Target, a DUF4248 domain-containing protein from Bacteroidota: MMPIIFDDEQLPKVKAYYKYELAEMYCVCTKTFSAWIHMYFEELQQFGYTKHTKLLRPEIVKFLFERLGEP

Starting antibody Fv: VH: EVQLVQSGAEVKKPGSSVKVSCKASGYIKRIVILSWVRQAPGQGLEWMGEINNIFGTIYYAQKFQGRVTITADESTSTAYMELSSLRSEDTAVYYCARTISVRTKALGYWGQGTLVTVSS VL: NFMLTQPHSVSESPGKTVTISCTRSSGSIRSNAVQWYQQRPGSAPTTVIYRNSRRFSGVPDRFSGSIDSSSNSASLTISGLKTEDEADYYCQSYDSSINYVVFGGGTKLTVL

Backbone model:
């Protein structure tokens, strides 16, 4: 698996990402990112999210970009 | 839709403190990353500091270190900026603005501004 | 630590094109993305451009942003100038080495 490279000029696309990929885009470790998004756990559950979810579907990604801001 | 609504104008004496509030509404349940920016009459924009309420980190511009305190209350979706030991030079409009890009510190969704006048 | 320098004022006629520059004093303009804000008289700033060239939501496409490594500067270009574009314009970047948000001094655009 090659690491995700994302720079400040790129507009982040709304697509599926593994949780660790989004964490890298926000420049945080996956544990920290999980804690961050779990502030919205009730909303995420409506998209089928669980604490074991590793692949974030586009609708979850869109929700997170709207709530957290873009990476 | 995201809106930031700030507290009303204040008139303060030198040596006192002011505490400006900034309440988020719309989809925002929590203040995530918020900056405070001021503008003295006829002058440009000056960044004062930022709070990241998720990581619990706060950065202050060196110029204001020791006089500015930025806090947030998650339960009310409100951030606060307190500036102490006020001087006439602190007369300015104070803005809050939400960070829209974490890596670039791009600001969007600006509050309407709060005029603070420091006079004897 | 770097500074961002803008011309104090620019003016141009309606329908024409204006470019406002933002020159970085040290380090590369490419190292930290540049944003642009518009502030009409008596109003709060609004976001025009972020990530060097990305228009913020609702911003007309006659506003564009760019950077130039050779001059170490960013530019805001406004084509088809309208009287409503008369405002102060600020560039902004982030000095990640000291965790400091840097604003340019601002440029007053007059539309004559």

The site combines the target's helices, around Trp36, Met39 and Arg67, with loops near its two ends, Phe6 to Pro12 and Gly69 to Pro71. Heavy CDR-H1 and CDR-H2 face the helices, CDR-H3 runs alongside target Glu70 and Pro71, and light CDR-L2 meets the acidic N-terminal loop.

Nothing here has been assayed: all structures and effects on binding are a model's predictions. Antibody residues are marked heavy or light, and unmarked residues belong to the target. Numbering is sequential along each chain. Each mutant is compared with the parent, the best design so far.

## Mutant 1

What happens when heavy T104K is combined with light R51A and R54A?

Result: The mutant underperforms in silico and is set aside. In the parent, light Arg51 forms a salt bridge with Glu70 and hydrogen bonds to the backbone of Asp8, Gln10 and Pro71. Alanine keeps only the contact with Leu11. Light Ala54 still touches Leu11, and heavy Lys104 adds a bond to the Gln10 backbone, apparently too little to replace that polar network.

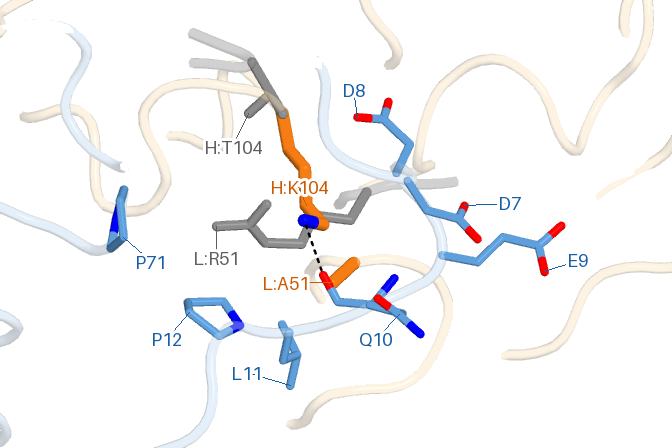
Light R51A and heavy T104K are shown with old side chains in gray, new ones in orange and target residues, including Asp8, Gln10 and Leu11, in blue. Each close-up shows one of several predicted models, with close polar atoms joined by dashes; the text goes by what most predictions agree on, which may be fewer bonds.

## Mutant 2

How does the antibody fare with light A33S and R51F?

Result: It is predicted to bind far more weakly, and the parent stays. No reliable complex emerges, so the new contacts are unknown. Light Ala33 only grazes Asp8 in the parent. The likelier difficulty is that phenylalanine supplies neither the charge nor the hydrogen bonds of light Arg51.

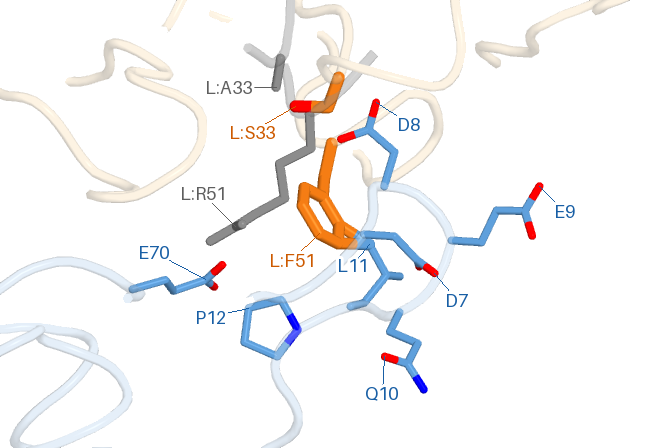
Light R51F and A33S appear with target Asp8, Glu9 and Glu70.

## Mutant 3

What do heavy I54V and light Y50N do together?

Result: The pair underperforms in silico and is dropped. Valine, a carbon shorter than heavy Ile54, still rests against Trp36 but loses Met39. Light Tyr50, a framework residue, lies against Glu70 and hydrogen bonds to it, whereas asparagine hardly reaches it. Both positions may need more reach.

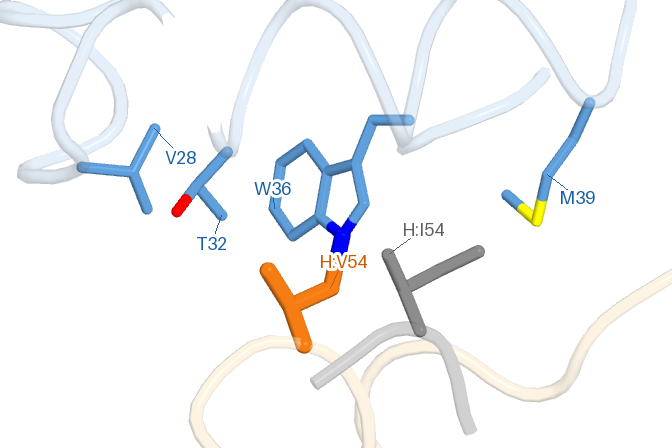
Heavy I54V is shown beside target Trp36 and Met39.

## Mutant 4

What follows from heavy V32M with light R30D and R51Y?

Result: Predicted binding is weaker, so the parent is retained. Heavy Met32 gains contact with Trp36, Met39 and Leu68, while light Asp30 stays at the fringe. Light Tyr51 lies against Phe6 and Leu11 but lacks arginine's salt bridge and backbone bonds. Those losses plausibly outweigh the added hydrophobic contact.

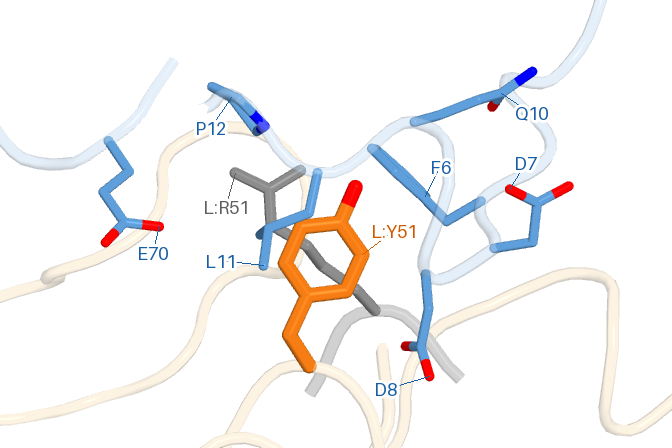
Light R51Y is drawn with target Phe6, Leu11 and Glu70.

## Mutant 5

How do heavy R98I and light R54D affect the design?

Result: The mutant underperforms badly in silico and is discarded. It cannot be placed on the target with confidence. Isoleucine cannot reproduce the hydrogen bond from heavy Arg98 to the Arg67 backbone. Replacing light Arg54, which touches Leu11, also puts negative charge near an acidic loop. Either could contribute.

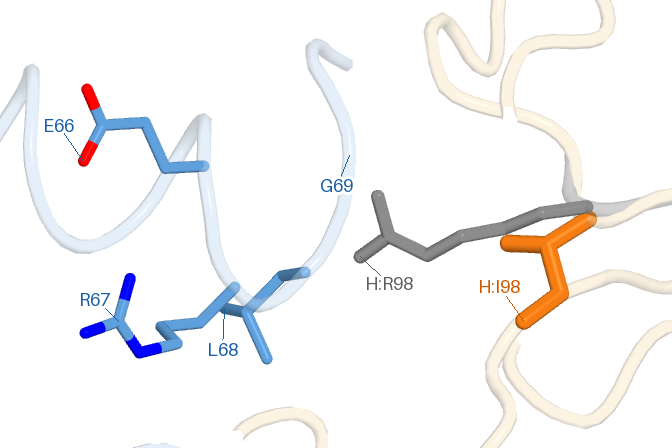
Heavy R98I appears beside target Glu66 through Gly69.

## Mutant 6

What about heavy R98H paired with light N52L?

Result: This mutant is predicted to bind more weakly and is not kept. Heavy His98 loses the bond to the Arg67 backbone, and light Leu52 touches Phe6 instead of Glu9. The antibody shifts, with CDR-H1 rearranging its contacts and CDR-H2 losing some on Trp36 and Thr32. Heavy Arg98 may help hold the original orientation.

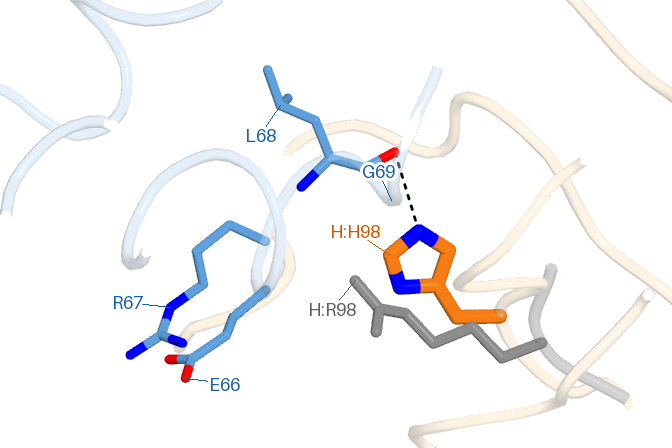
Heavy R98H is shown with target Glu66, Arg67, Leu68 and Gly69.

## Mutant 7

What comes of the neighbouring mutations heavy I54Y and F55D?

Result: The mutant outperforms the parent in silico and takes its place. Heavy Tyr54 retains the Trp36 and Met39 contacts, extends to Tyr40 and Leu68, and hydrogen bonds to Tyr40 and the Arg67 backbone. Heavy Asp55 gives up phenylalanine's contacts with Val28 and Thr32 but gains a hydrogen bond to Trp36.

This largely hydrophobic patch also offers polar partners, such as the NH of the tryptophan ring. The pair seems to exploit both features, though neither mutation can be credited alone.

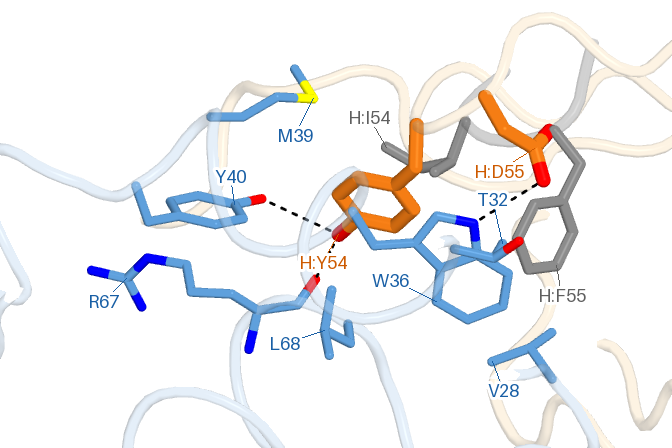
Heavy I54Y and F55D are drawn with target Trp36, Met39, Tyr40 and Arg67.

## Mutant 8

How does this parent respond to heavy Y54D and R103D?

Result: Predicted binding falls sharply, and both mutations are dropped. There is no dependable structure to inspect. In the parent, heavy Arg103 pairs with Asp8 and lies against Phe6, Cys27 and Pro71, so aspartate could turn attraction into repulsion. Heavy Asp54 is also probably too short and polar to cover the surface that tyrosine covers.

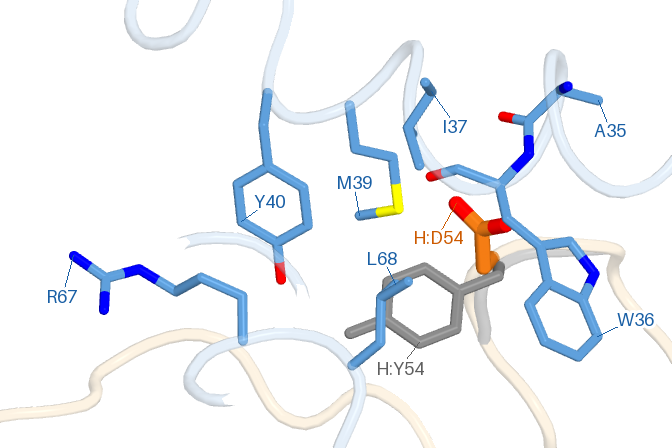
Heavy Y54D is overlaid on the parent's pose near target Trp36, Met39 and Tyr40.

## Mutant 9

What is the effect of heavy Y54L with light A33I?

Result: The mutant is predicted to bind more tightly and becomes the parent. Heavy Leu54 gives up tyrosine's hydrogen bonds but still covers Trp36, Met39 and Leu68. Light Ile33 reaches Asp8 and Glu9, where alanine has no lasting contact. Elsewhere, heavy Val32 meets Leu68 and light Arg54 bonds to Gln10. The gain may come from the light chain, so it does not establish that leucine beats tyrosine.

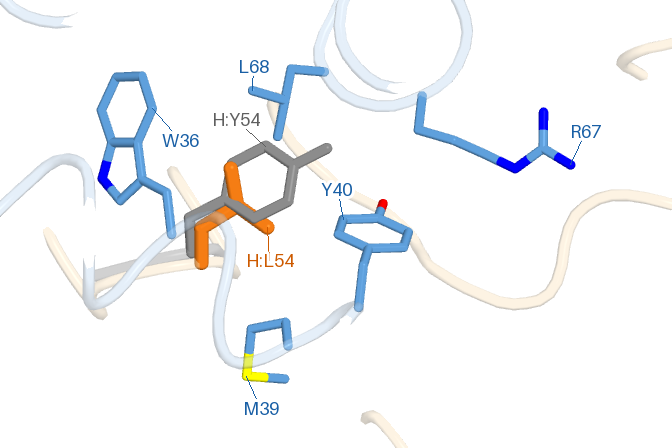
Heavy Y54L appears with target Trp36, Met39 and Leu68.

## Mutant 10

What happens when CDR-H3 takes heavy R98K, S101Y and R103E?

Result: The design underperforms by a wide margin in silico, leaving the parent in place. Its binding geometry is uncertain. Heavy Glu103 would face Asp8 with a like charge, and the other mutations could disturb the bonds from heavy Arg98 and heavy Ser101 to the backbone of Arg67 and Pro71, respectively.

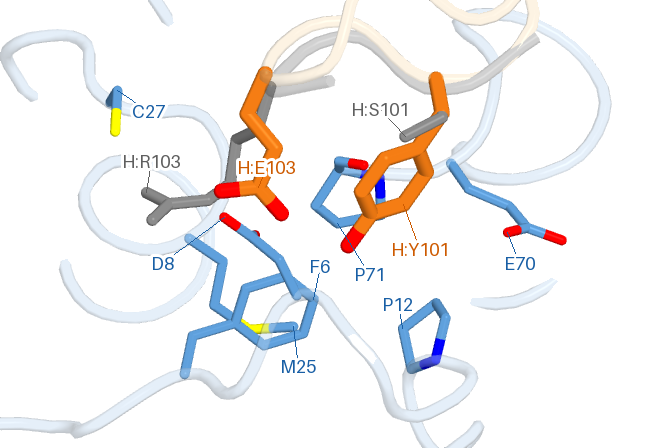
Heavy R103E and S101Y are laid onto the parent's pose beside target Asp8, Glu70 and Pro71.

## Mutant 11

Where do heavy L54K and R103K, with light R54N, lead?

Result: The mutant is predicted to bind much more weakly and is rejected. It adopts a different orientation, in which neither heavy Lys54 nor light Asn54 holds a stable contact. Heavy Lys103 keeps Phe6 but trades the Asp8 salt bridge for contacts with Gln10 and Leu11. Conserving charge there does not preserve the interface in this combination, and heavy Lys54 probably suits the hydrophobic patch poorly.

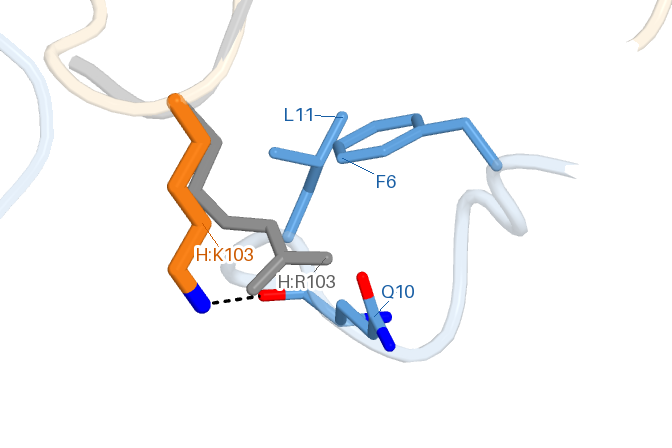
Heavy R103K is shown with target Phe6, Gln10 and Leu11, the parent laid onto the new pose.

## Mutant 12

How do heavy L54M and S101K combine with light R51T?

Result: The mutant roughly matches the parent in silico and is not adopted. Heavy Met54 covers the same residues as leucine. Light Thr51 keeps Glu9 but loses arginine's backbone bonds and Glu70 salt bridge. Meanwhile, heavy Lys101 exchanges serine's bond to Pro71 for its own salt bridge with Glu70. One chain may be supplying the charge that the other gives up.

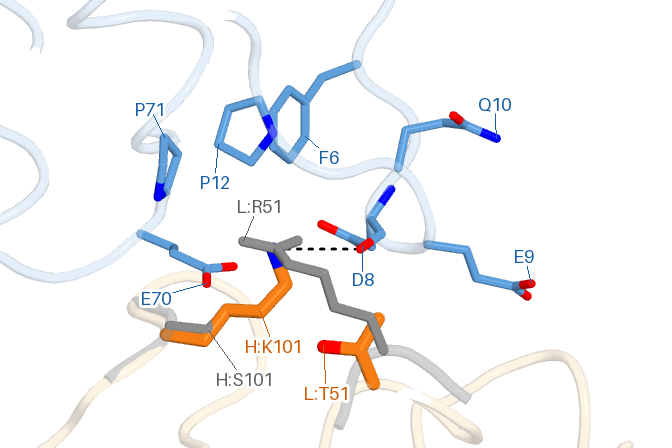
Light R51T and heavy S101K are drawn with target Glu9, Glu70 and Pro71.

## Mutant 13

What do heavy V32P and D55L, plus light R30G, change?

Result: Binding is predicted to weaken, and the parent stands. Heavy Leu55 touches Trp36 but cannot accept its hydrogen bond as aspartate does. Heavy Pro32 still meets Leu68, and light Gly30 loses only a glancing contact with Glu9. The missing Trp36 bond is one candidate cause, though the bond between light Arg54 and Gln10 also disappears.

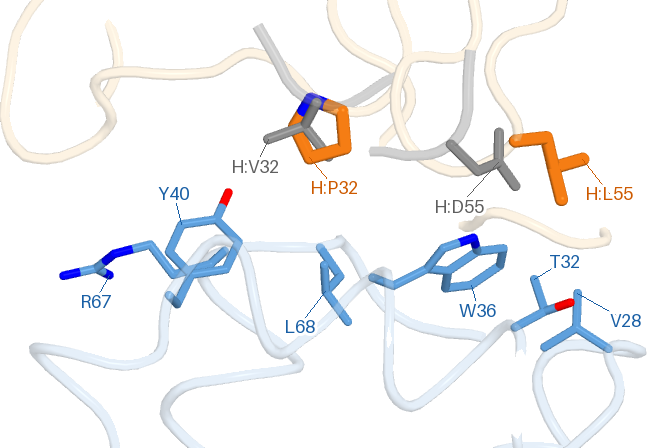
Heavy D55L and V32P appear with target Trp36 and Leu68.

## Mutant 14

How does heavy S101N fare alongside light R54M?

Result: The pair strongly underperforms in silico and is set aside. Light Met54 preserves contact with Leu11 but loses arginine's bonds to Gln10 and the Glu9 backbone. Heavy Asn101 bonds to the backbone of Glu70 instead of Pro71, while heavy Val102 loses its backbone pairing with Glu70 and its contact with Pro71. Loosening the hold on both target loops could explain the size of the drop.

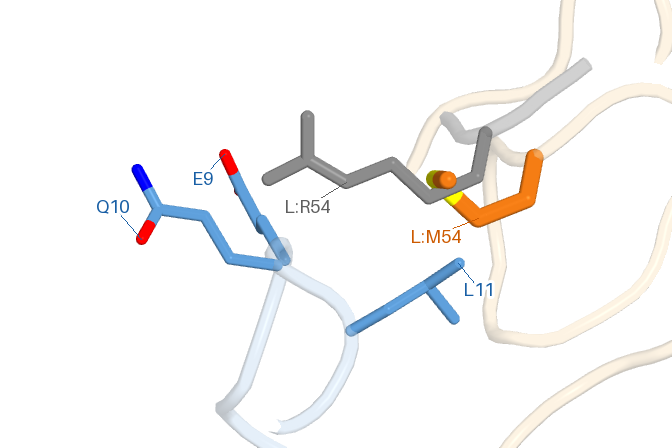
Light R54M is shown beside target Glu9, Gln10 and Leu11.

## Mutant 15

What is the outcome of heavy D55M and T99L?

Result: The mutant is predicted to bind more weakly, so neither mutation is kept. Heavy Met55, like leucine before it, touches Trp36 without a hydrogen bond, and light Arg54 again loses its bond to Gln10. Heavy position 99 has no persistent target contact in either form. The repeated pattern suggests that heavy position 55 benefits from a good hydrogen bond acceptor.

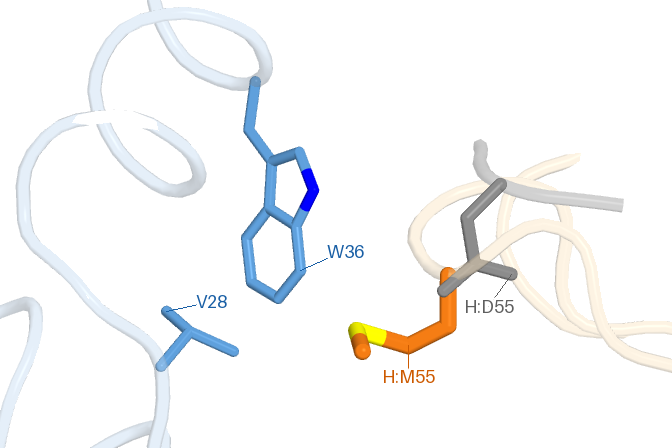
Heavy D55M is drawn with target Val28 and Trp36, the parent laid onto the new pose.

## Mutant 16

What happens with heavy D55P and light Y50E and R51D?

Result: The mutant underperforms severely in silico and is discarded. No trustworthy complex is obtained. In the parent, both light residues engage Glu70, and light Arg51 also meets Asp8 and Glu9, so acidic replacements would probably be repelled. Heavy Pro55 additionally lacks the group that bonds to Trp36.

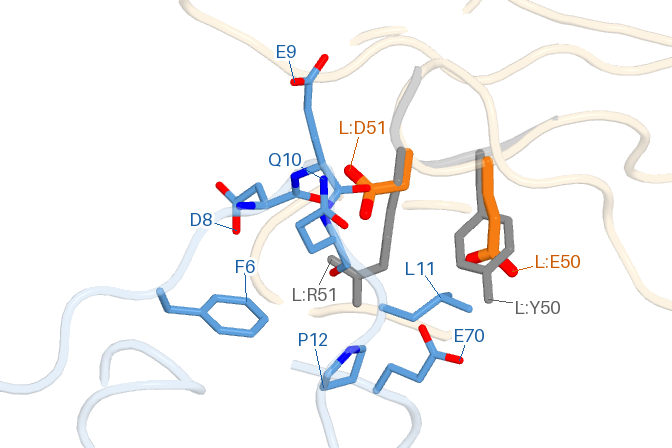
Light R51D and Y50E are overlaid on the parent's pose near target Asp8, Glu9 and Glu70.

## Mutant 17

What do heavy K29D, V32G and L54Y do together?

Result: The mutant outperforms in silico and becomes the parent. Heavy Tyr54 keeps leucine's contacts and restores the hydrogen bonds to Tyr40 and the Arg67 backbone, now with light Ile33 present. Heavy Asp29 and heavy Gly32 make no lasting target contact, so contacts leave their roles unexplained. The gain comes despite heavy Arg30 approaching the similarly charged Arg67.

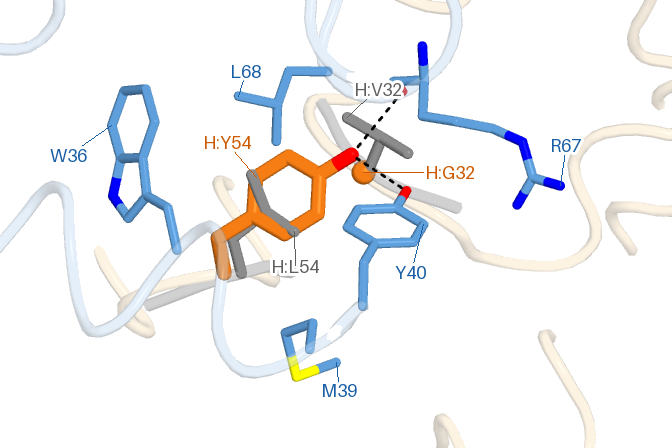
Heavy L54Y and V32G appear with target Trp36, Tyr40, Arg67 and Leu68.

## The resulting design

Mutant 17 is the best overall, with a confidently modelled interface, and is predicted to bind far more tightly than the starting antibody. Relative to the start, it carries heavy K29D, V32G, I54Y and F55D, and light A33I.

Final sequence: VH: EVQLVQSGAEVKKPGSSVKVSCKASGYIDRIGILSWVRQAPGQGLEWMGEINNYDGTIYYAQKFQGRVTITADESTSTAYMELSSLRSEDTAVYYCARTISVRTKALGYWGQGTLVTVSS VL: NFMLTQPHSVSESPGKTVTISCTRSSGSIRSNIVQWYQQRPGSAPTTVIYRNSRRFSGVPDRFSGSIDSSSNSASLTISGLKTEDEADYYCQSYDSSINYVVFGGGTKLTVL

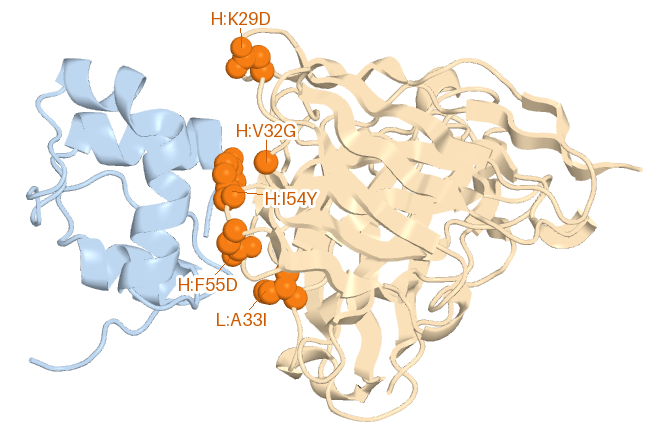
The whole complex shows the target in pale blue and the antibody in pale orange, with side chains that differ from the start as orange spheres.

## What this target wants

Every mutant combines mutations, so preferences at single positions are inferences. On the helical patch, the predictions favor a large hydrophobic or aromatic side chain at heavy 54, spanning Trp36, Met39 and Leu68. Leucine and methionine fit, and tyrosine adds hydrogen bonds. At heavy 55 they favor aspartate, bonded to Trp36, over leucine or methionine.

Around the acidic loops, they favor positive charge and hydrogen bond donors: heavy Arg103 at Asp8, light Tyr50 and light Arg51 at Glu70, and light Arg54 at Glu9 and Gln10. Heavy Lys101 may offer another route to Glu70. Light Ile33 adds contact with Asp8 and Glu9, while heavy Arg98 and heavy residues 100 to 102 hold the target's C-terminal backbone.

The predictions disfavor acidic residues facing Asp8, Glu9 or Glu70, small or charged residues at heavy 54, removal of interface arginines without compensation, and changes that disturb the backbone pairing between CDR-H3 and Glu70.